Q: The target is a carrier domain-containing protein from Alphaproteobacteria, with this sequence: MKLNEDTLLSYLHETLSVSDVRVESTLFSSGLLDSVSMVNLLTFIEQAGGMVIRAEDVTLQNFDTPARILRFVEAAA

The starting antibody Fv, its heavy chain (HC) and light chain (LC) each numbered sequentially, is: VH: QVQLQQWGAGLLKPSETLSLTCAVYGGSITGGLWSWIRQPPGKGLEWIGEIYTTGLTLYNPSLKSRVTMSVDTSKNQFSLKVSSVTAADTAVYFCARLSGEYHALDVWGKGTTVTVSS VL: QSVLTQPPSASGTPGQRVSISCSGSSSNIGNRYVWWYQQLPGTAPKLLIFQNNKRPSGVPDRFSGSKSGTSASLAISGLRSEDEADYYCAAEDSSDFAAVFGTGTKVTVL

Predicted complex (target, then binder):
Amino acid sequence: MKLNEDTLLSYLHETLSVSDVRVESTLFSSGLLDSVSMVNLLTFIEQAGGMVIRAEDVTLQNFDTPARILRFVEAAA
Amino acid sequence: QVQLQQWGAGLLKPSETLSLTCAVYGGSITGGLWSWIRQPPGKGLEWIGEIYTTGLTLYNPSLKSRVTMSVDTSKNQFSLKVSSVTAADTAVYFCARLSGEYHALDVWGKGTTVTVSS
Amino acid sequence: QSVLTQPPSASGTPGQRVSISCSGSSSNIGNRYVWWYQQLPGTAPKLLIFQNNKRPSGVPDRFSGSKSGTSASLAISGLRSEDEADYYCAAEDSSDFAAVFGTGTKVTVL
């Protein structure tokens, strides 16, 4: 299970079809991803990061950029 | 081809807990995205929330404190509970599938009428 | 709770074109896809349009959707008596992922 910047950006690009995404790119507030894509992303993060994401932690502060996602996963580890 | 069958108690008193169940036929609940929506008499649709097979849930912020959803994969079912009901919770309640293809609610149950006495 | 604003009613005669507006905000229609639902009397809603302007299999091409800015529109061309129903737009709110439905439009076929 490996969750890092490269694997996260590769997932966004290859599986969710989000091109030109950078670590600071907004994902949900920009309209790039919807709730279906969010769930697919959360499922990937849980599997790759070996964790369970609580509903109360699903916020823009934690998930709206790859950088925020990586910080959230690091803090939960 | 997926079909949803829903049931639950239709008449409640104030302060009781509403409990509804939705069974999935013609497909597996696993890997799916499942939602509850309600419609008060003569009014529009209100999204209650959605649940993912892993147990991750998203709730309507105005209802979040009173709503719990769950999935039972062994029974191919998902459920809704709404605590502390009032007359304002009187509505037809629908379960629905959130389609991974359309990114929209594409299969709906027939609805369960819930009345909360005043 | 956020809501998308629709006219309460619209009407036409058979064969006419009827359009239904849906007004939202930058946090929903402005940066999210729009859906449309048809609800025949006494039934559950049926998906009519997804991703602003696409039709699921089985929905006739006389139903079309469009989106501009924070507003969306559903058009019904070649109006038929069986199109008499309530129509709802819907979109996600980008800040909390909650689905937001429109206020609903009753279409009457004269």
């Amino acid at each position: 299970m490996k969750l890092n910047e490269d694997t996260l950006l590769s997932y966004l690009h290859e599986t969710l079809s989000v091109s030109d995404v950078r670590v600071e790119s907004t994902l949900f507030s920009s309209g790039l991803l919807d709730s279906v894509s969010m769930v697919n992303l959360l499922t990937f993060i849980e599997q790759a990061g070996g964790m369970v994401i609580r509903a109360e932690d699903v916020t823009l502060q934690n998930f709206d950029t790859p950088a925020r996602i990586l910080r959230f996963v690091e803090a939960a580890a | 081809q997926v079909q949803l069958q829903q049931w639950g108690a239709g008449l409640l008193k104030p302060s009781e807990t509403l409990s509804l169940t939705c069974a999935v036929y013609g497909g597996s609940i696993t890997g799916g995205l499942w939602s509850w929506i309600r419609q008060p008499p003569g009014k529009g649709l209100e999204w209650i929330g959605e649940i993912y097979t892993t147990g991750l849930t998203l709730y309507n912020p105005s209802l979040k404190s009173r709503v719990t959803m769950s999935v039972d994969t062994s029974k191919n079912q998902f459920s809704l509970k709404v605590s502390s009901v009032t007359a304002a919770d009187t509505a037809v309640y629908f379960c629905a599938r959130l389609s991974g293809e359309y990114h929209a609610l594409d299969v709906w149950g027939k609805g369960t009428t819930v009345t909360v006495s005043s | 709770q956020s809501v998308l604003t629709q006219p309460p009613s619209a009407s036409g005669t058979p064969g006419q074109r009827v359009s239904i507006s849906c007004s939202g905000s930058s946090s929903n229609i402005g940066n999210r896809y729009v859906w449309w639902y048809q609800q025949l009397p006494g039934t559950a809603p049926k998906l009519l349009i997804f991703q602003n302007n696409k039709r699921p299999s089985g929905v006739p091409d006389r139903f079309s959707g469009s989106k501009s800015g924070t507003s969306a529109s559903l058009a019904i061309s070649g109006l038929r008596s069986e199109d008499e129903a309530d129509y709802y737009c819907a979109a996600e709110d980008s800040s909390d992922f909650a689905a937001v439905f429109g206020t609903g439009t009753k279409v009457t076929v004269l």

A: Every structure and every effect on binding described here comes from computation, not experiment.

Q: What does the first round, HC L56->I in CDR-H2, do?

A: It gives a predicted gain and becomes the baseline. Leucine rests against target L42 alone, while isoleucine also reaches T43 and E46, suggesting that its shape fits this helix better. Nearby, HC L58 picks up target S35, HC Y59 meets target A55, and HC K64 hydrogen-bonds to the backbone of target V58.

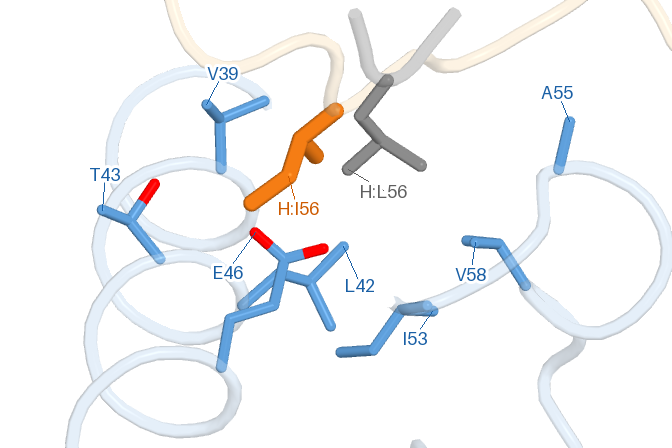
HC L56->I beside target L42, T43 and E46, with the old side chain gray, the new one orange and target residues blue. The close-ups each come from a single predicted structure, whose polar contacts are dashed; the text counts only contacts that most of the models share.

Q: How does LC E92->Q in CDR-L3 fare?

A: It is predicted to strengthen binding and is carried forward. Glutamine keeps glutamate's packing against target D34 and S35 and its hydrogen bonds to the S35 side chain and backbone, and adds target F28. Removing a negative charge beside the acidic D34 plausibly helps. LC N31 also gains a backbone hydrogen bond to target S29, while LC R32 loses target G31.

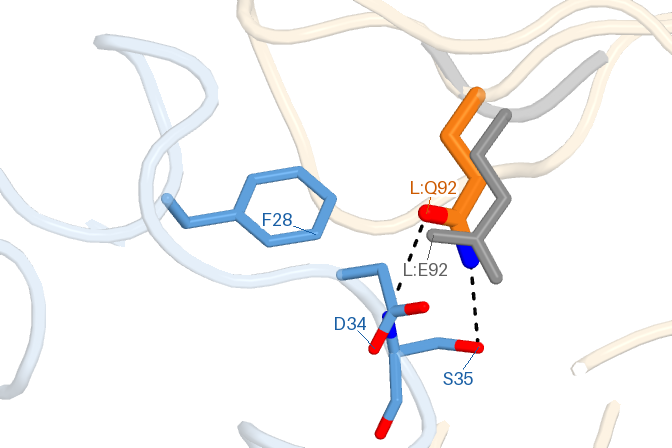
LC E92->Q with target F28, D34 and S35.

Q: And HC L33->W in CDR-H1?

A: The predicted effect is negative, so leucine stays. Leucine lies against target V36 and V39; tryptophan keeps V39 but trades V36 for packing and a backbone hydrogen bond at target S35. The binder shifts, perhaps to accommodate the double ring, and HC I56 slides from target L42, T43 and E46 to A55 and V58.

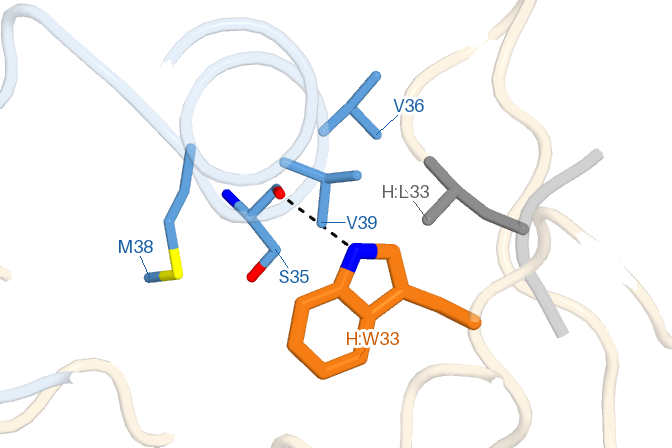
HC L33->W with target S35, V36, M38 and V39.

Q: What about LC D93->W in CDR-L3?

A: That is a large predicted loss, and it is dropped. Aspartate only grazes target F28, and tryptophan finds no stable partner. The binder moves, separating HC I56 from target T43 and E46, and HC L58 from target S35. The damage seems indirect, possibly through an altered loop shape.

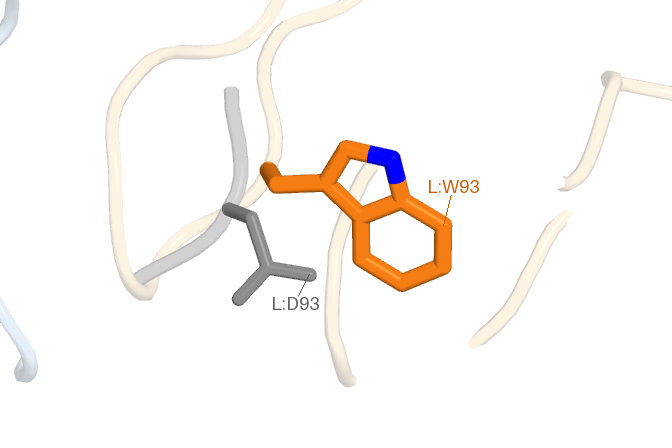
LC D93->W, with no target residue near enough to draw.

Q: What happens with HC L98->F in CDR-H3?

A: It is predicted to weaken binding greatly, so the baseline stands. Leucine contacts target V36, and phenylalanine adds S35. However, HC H103 loses its packing against target D34 and V36, and LC Q92 loses D34 too. The larger ring probably crowds its neighbours.

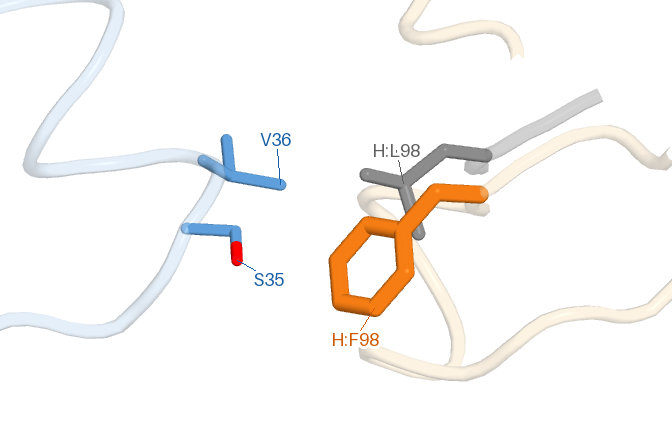
HC L98->F with target S35 and V36.

Q: How does HC L58->R in CDR-H2 turn out?

A: A large predicted loss rules it out. Leucine sits against target S35 and V39, whereas arginine merely brushes M38 and V58. The binder repositions, pulling HC I56 off target L42, T43 and E46. A long, charged side chain appears ill suited to this largely nonpolar patch.

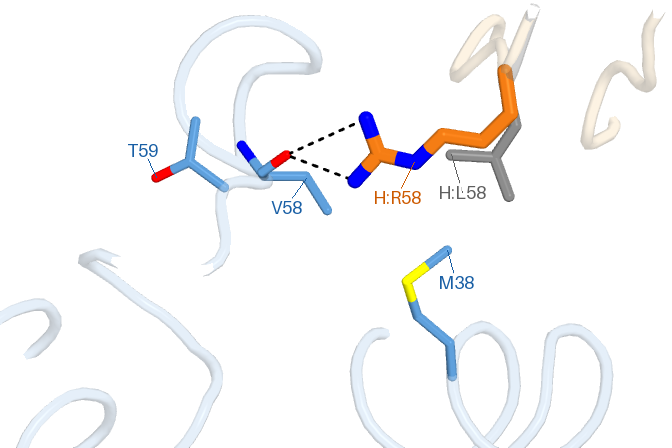
HC L58->R with target M38, V58 and T59, the old binder overlaid on the new pose.

Q: What does LC N31->Q in CDR-L1 do?

A: The predicted effect is about neutral, and asparagine stays. Its hydrogen bond to the backbone of target S29 gives way to glancing contacts between the longer glutamine and target S29 and G31. That bond apparently contributes little.

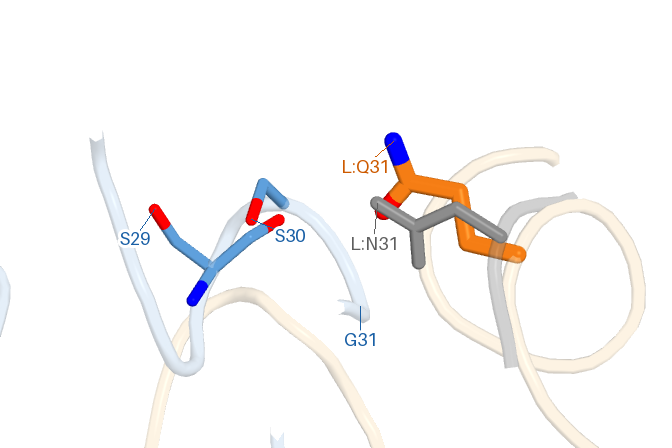
LC N31->Q with target S29, S30 and G31.

Q: And HC H103->I in CDR-H3?

A: The predicted effect is strongly negative, and histidine is retained. Histidine hydrogen-bonds to target D34 and lies against D34 and V36. Isoleucine's side chain cannot form that bond, a plausible cause, but the variant has no reliably modelled placement, so its contacts are unknown.

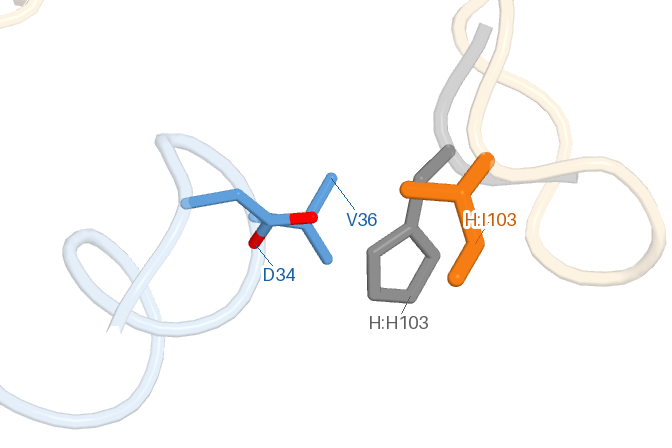
HC H103->I with target D34 and V36, the variant overlaid on the earlier design's pose.

Q: What comes of HC T57->L in CDR-H2?

A: It is predicted to weaken binding and is set aside. Threonine only skims target A55 and V58. Leucine settles against A55, but HC K64 loses a hydrogen bond to that residue's backbone, so the new packing may cost more than it supplies.

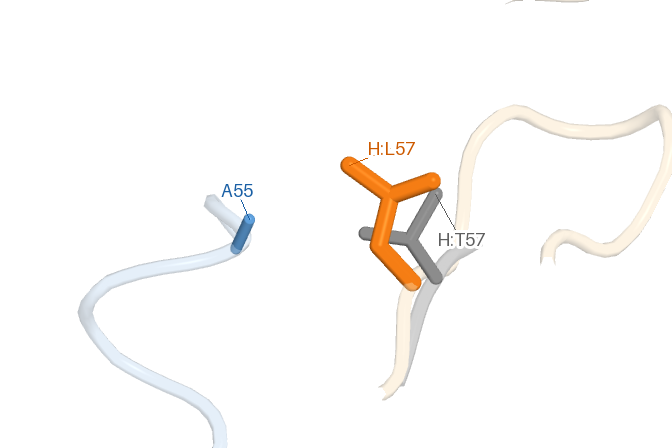
HC T57->L with target A55.

Q: How about LC D96->A in CDR-L3?

A: Predicted binding is essentially unchanged, and the baseline keeps aspartate. Both residues make only faint contact with target F28 and L60, although LC Q92 loses its packing against F28. The charge here seems to matter little in this baseline.

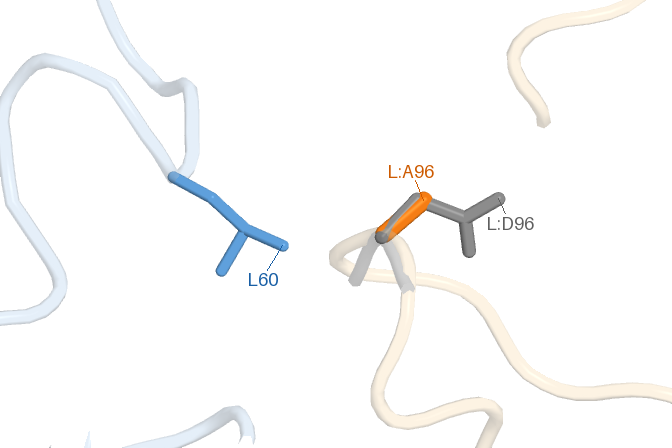
LC D96->A with target L60.

Q: What is the result of HC L58->T?

A: It brings a predicted loss, so leucine remains. Threonine gives up target S35 and V39 and scarcely reaches V58. HC L33 picks up target S35, but HC I56 loses target T43, and HC Y59 and K64 lose target A55. Threonine may be too short to fill leucine's space.

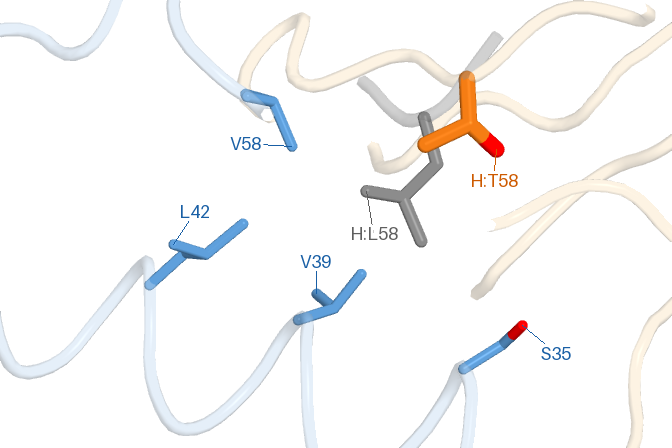
HC L58->T with target S35, V39, L42 and V58.

Q: And HC L58->V?

A: The predicted loss is large, and the change is discarded. Valine holds no lasting target contact, HC Y59 and K64 again lose target A55, and LC Q92 loses target D34. Being nonpolar is evidently not enough; leucine's reach probably matters. The contacts do not clearly explain why valine fares worse than threonine.

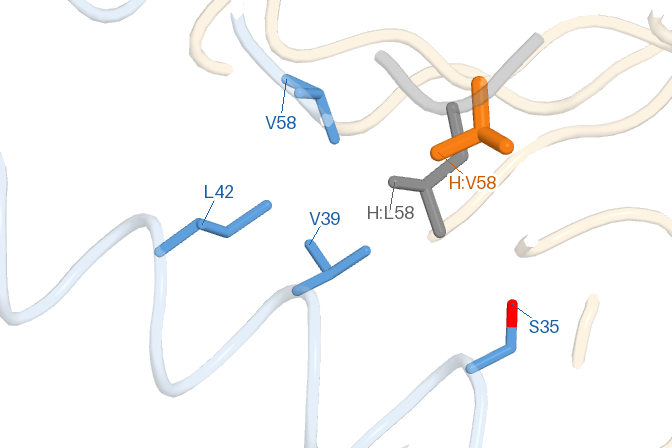
HC L58->V with target S35, V39, L42 and V58.

Q: How does the round with LC Q92->H go?

A: Binding is predicted to weaken sharply, so glutamine stays. Histidine keeps only target F28, giving up the packing against D34 and S35 and the hydrogen bonds to S35. HC K64 also loses its bond to target A55. A rigid ring likely cannot place its polar atoms where the flexible amide does.

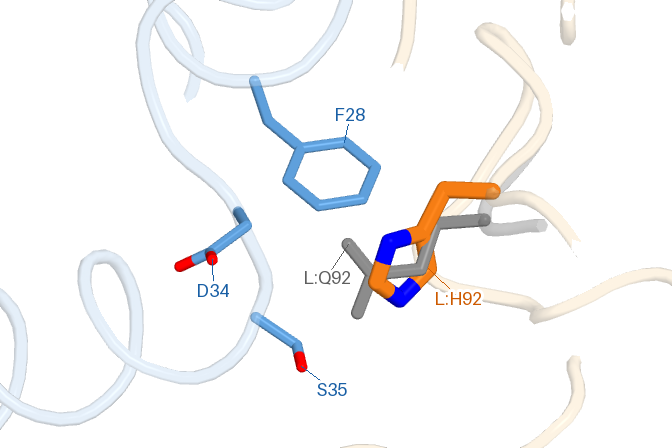
LC Q92->H with target F28, D34 and S35.

Q: What about HC L33->Y?

A: The predicted effect is positive, making this the new baseline. Tyrosine preserves leucine's contacts with target V36 and V39 and adds packing and a hydrogen bond at N40, while HC I56 gains target V39. Unlike tryptophan, a single ring with a polar tip seems to extend along the helix without displacing the binder.

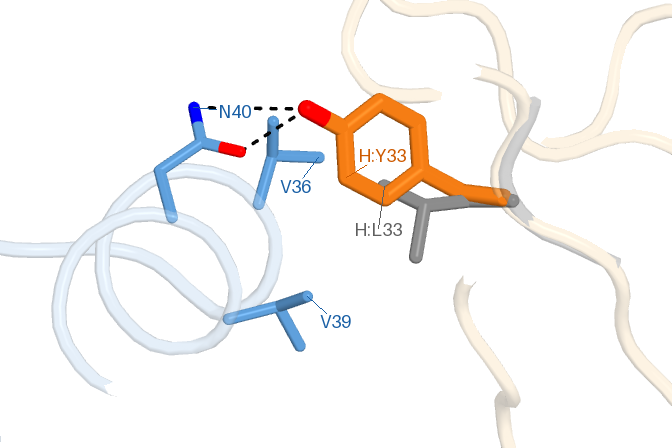
HC L33->Y with target V36, V39 and N40.

Q: What does HC I56->T do?

A: It produces a large predicted loss, and isoleucine is kept. Isoleucine now covers target V39, L42 and E46; threonine instead meets target A75 as the binder shifts, and HC K64 loses its bond to target A55. Both side chains branch near the backbone, so isoleucine's larger nonpolar surface is probably what counts.

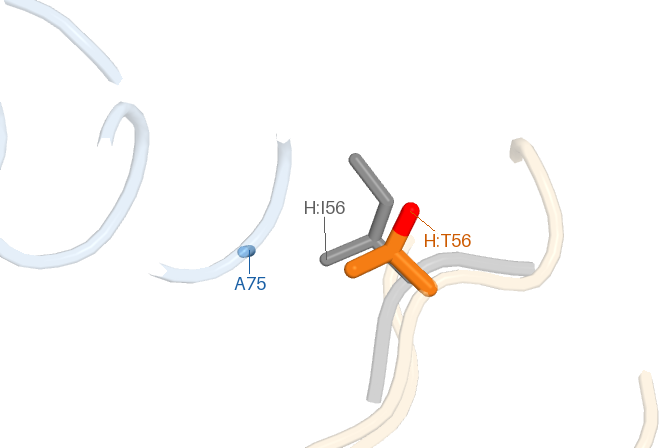
HC I56->T with target A75, the old binder overlaid on the new pose.

Q: And LC Q92->R?

A: It is predicted to weaken binding greatly and is not adopted. Glutamine fits against target D34 and S35 and hydrogen-bonds to S35. Arginine might seem a natural partner for D34, but the modelled complex is too uncertain to assign contacts. It may simply be too long for this site.

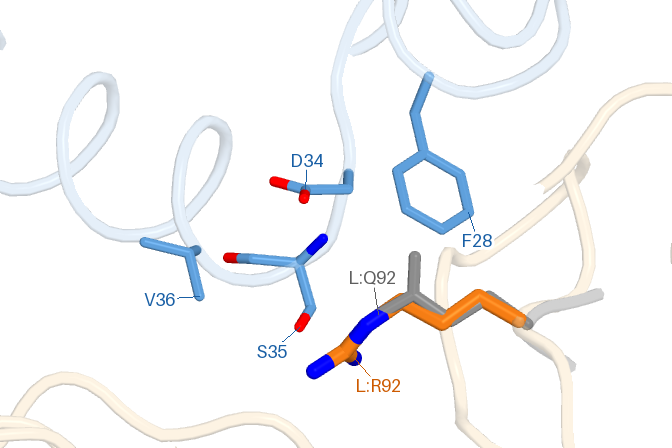
LC Q92->R with target F28, D34, S35 and V36, the variant overlaid on the earlier design's pose.

Q: How does LC R32->H in CDR-L1 fare?

A: It yields a predicted gain and joins the baseline. Histidine stays against target F28 but lacks arginine's hydrogen bonds to the backbones of target F28 and L33. Meanwhile, LC D96 gains a backbone hydrogen bond to target L60, and LC F97 reaches target F63. The shorter side chain may let CDR-L3 settle closer.

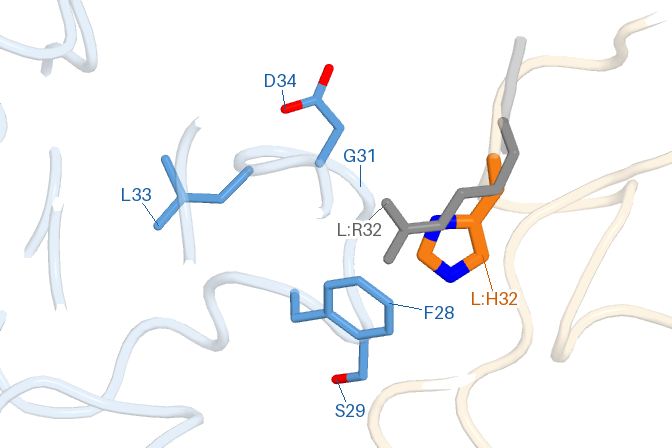
LC R32->H with target F28, S29, G31, L33 and D34.

Q: Which design is best overall?

A: The one combining HC L33->Y + HC L56->I + LC R32->H + LC E92->Q, a large predicted gain over the start, with a confidently modelled interface. Its sequence is: VH: QVQLQQWGAGLLKPSETLSLTCAVYGGSITGGYWSWIRQPPGKGLEWIGEIYTTGITLYNPSLKSRVTMSVDTSKNQFSLKVSSVTAADTAVYFCARLSGEYHALDVWGKGTTVTVSS VL: QSVLTQPPSASGTPGQRVSISCSGSSSNIGNHYVWWYQQLPGTAPKLLIFQNNKRPSGVPDRFSGSKSGTSASLAISGLRSEDEADYYCAAQDSSDFAAVFGTGTKVTVL

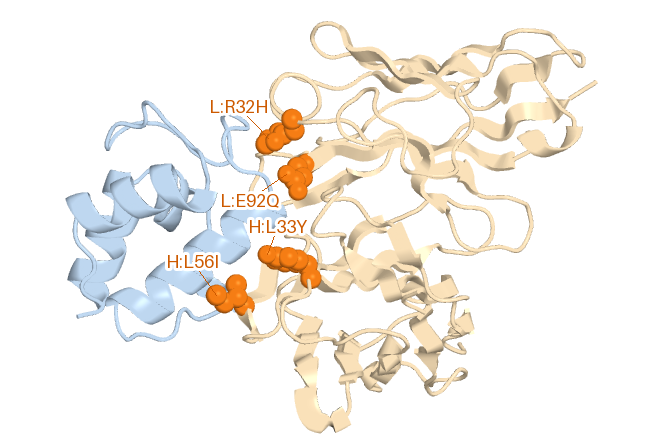
The whole final complex, with the target pale blue, the binder pale orange and the side chains that differ from the start as orange spheres.

Q: What does this target want from a binder?

A: The predictions favor well-fitted nonpolar side chains along the target helix from S35 to E46: leucine at HC 98 against V36, leucine at HC 58 against S35 and V39, and isoleucine at HC 56 against V39, L42 and E46. Tyrosine at HC 33 adds a hydrogen bond to target N40.

At target D34 and S35, they favor precisely placed polar groups, namely histidine at HC 103 and glutamine at LC 92. Histidine is preferred to arginine at LC 32 beside target F28. LC F97, never varied, covers a nonpolar patch including target F28, M38, L60 and F63, while HC K64 bonds to the backbone of target A55 and V58.

The predictions argue against tryptophan at HC 33 or LC 93, phenylalanine at HC 98, leucine at HC 57, shorter side chains at HC 56 or 58, arginine at HC 58 or LC 92, and giving up the hydrogen bonds to target D34 and S35. They tend to favor a new contact when the neighbouring residues keep their hold on the helix.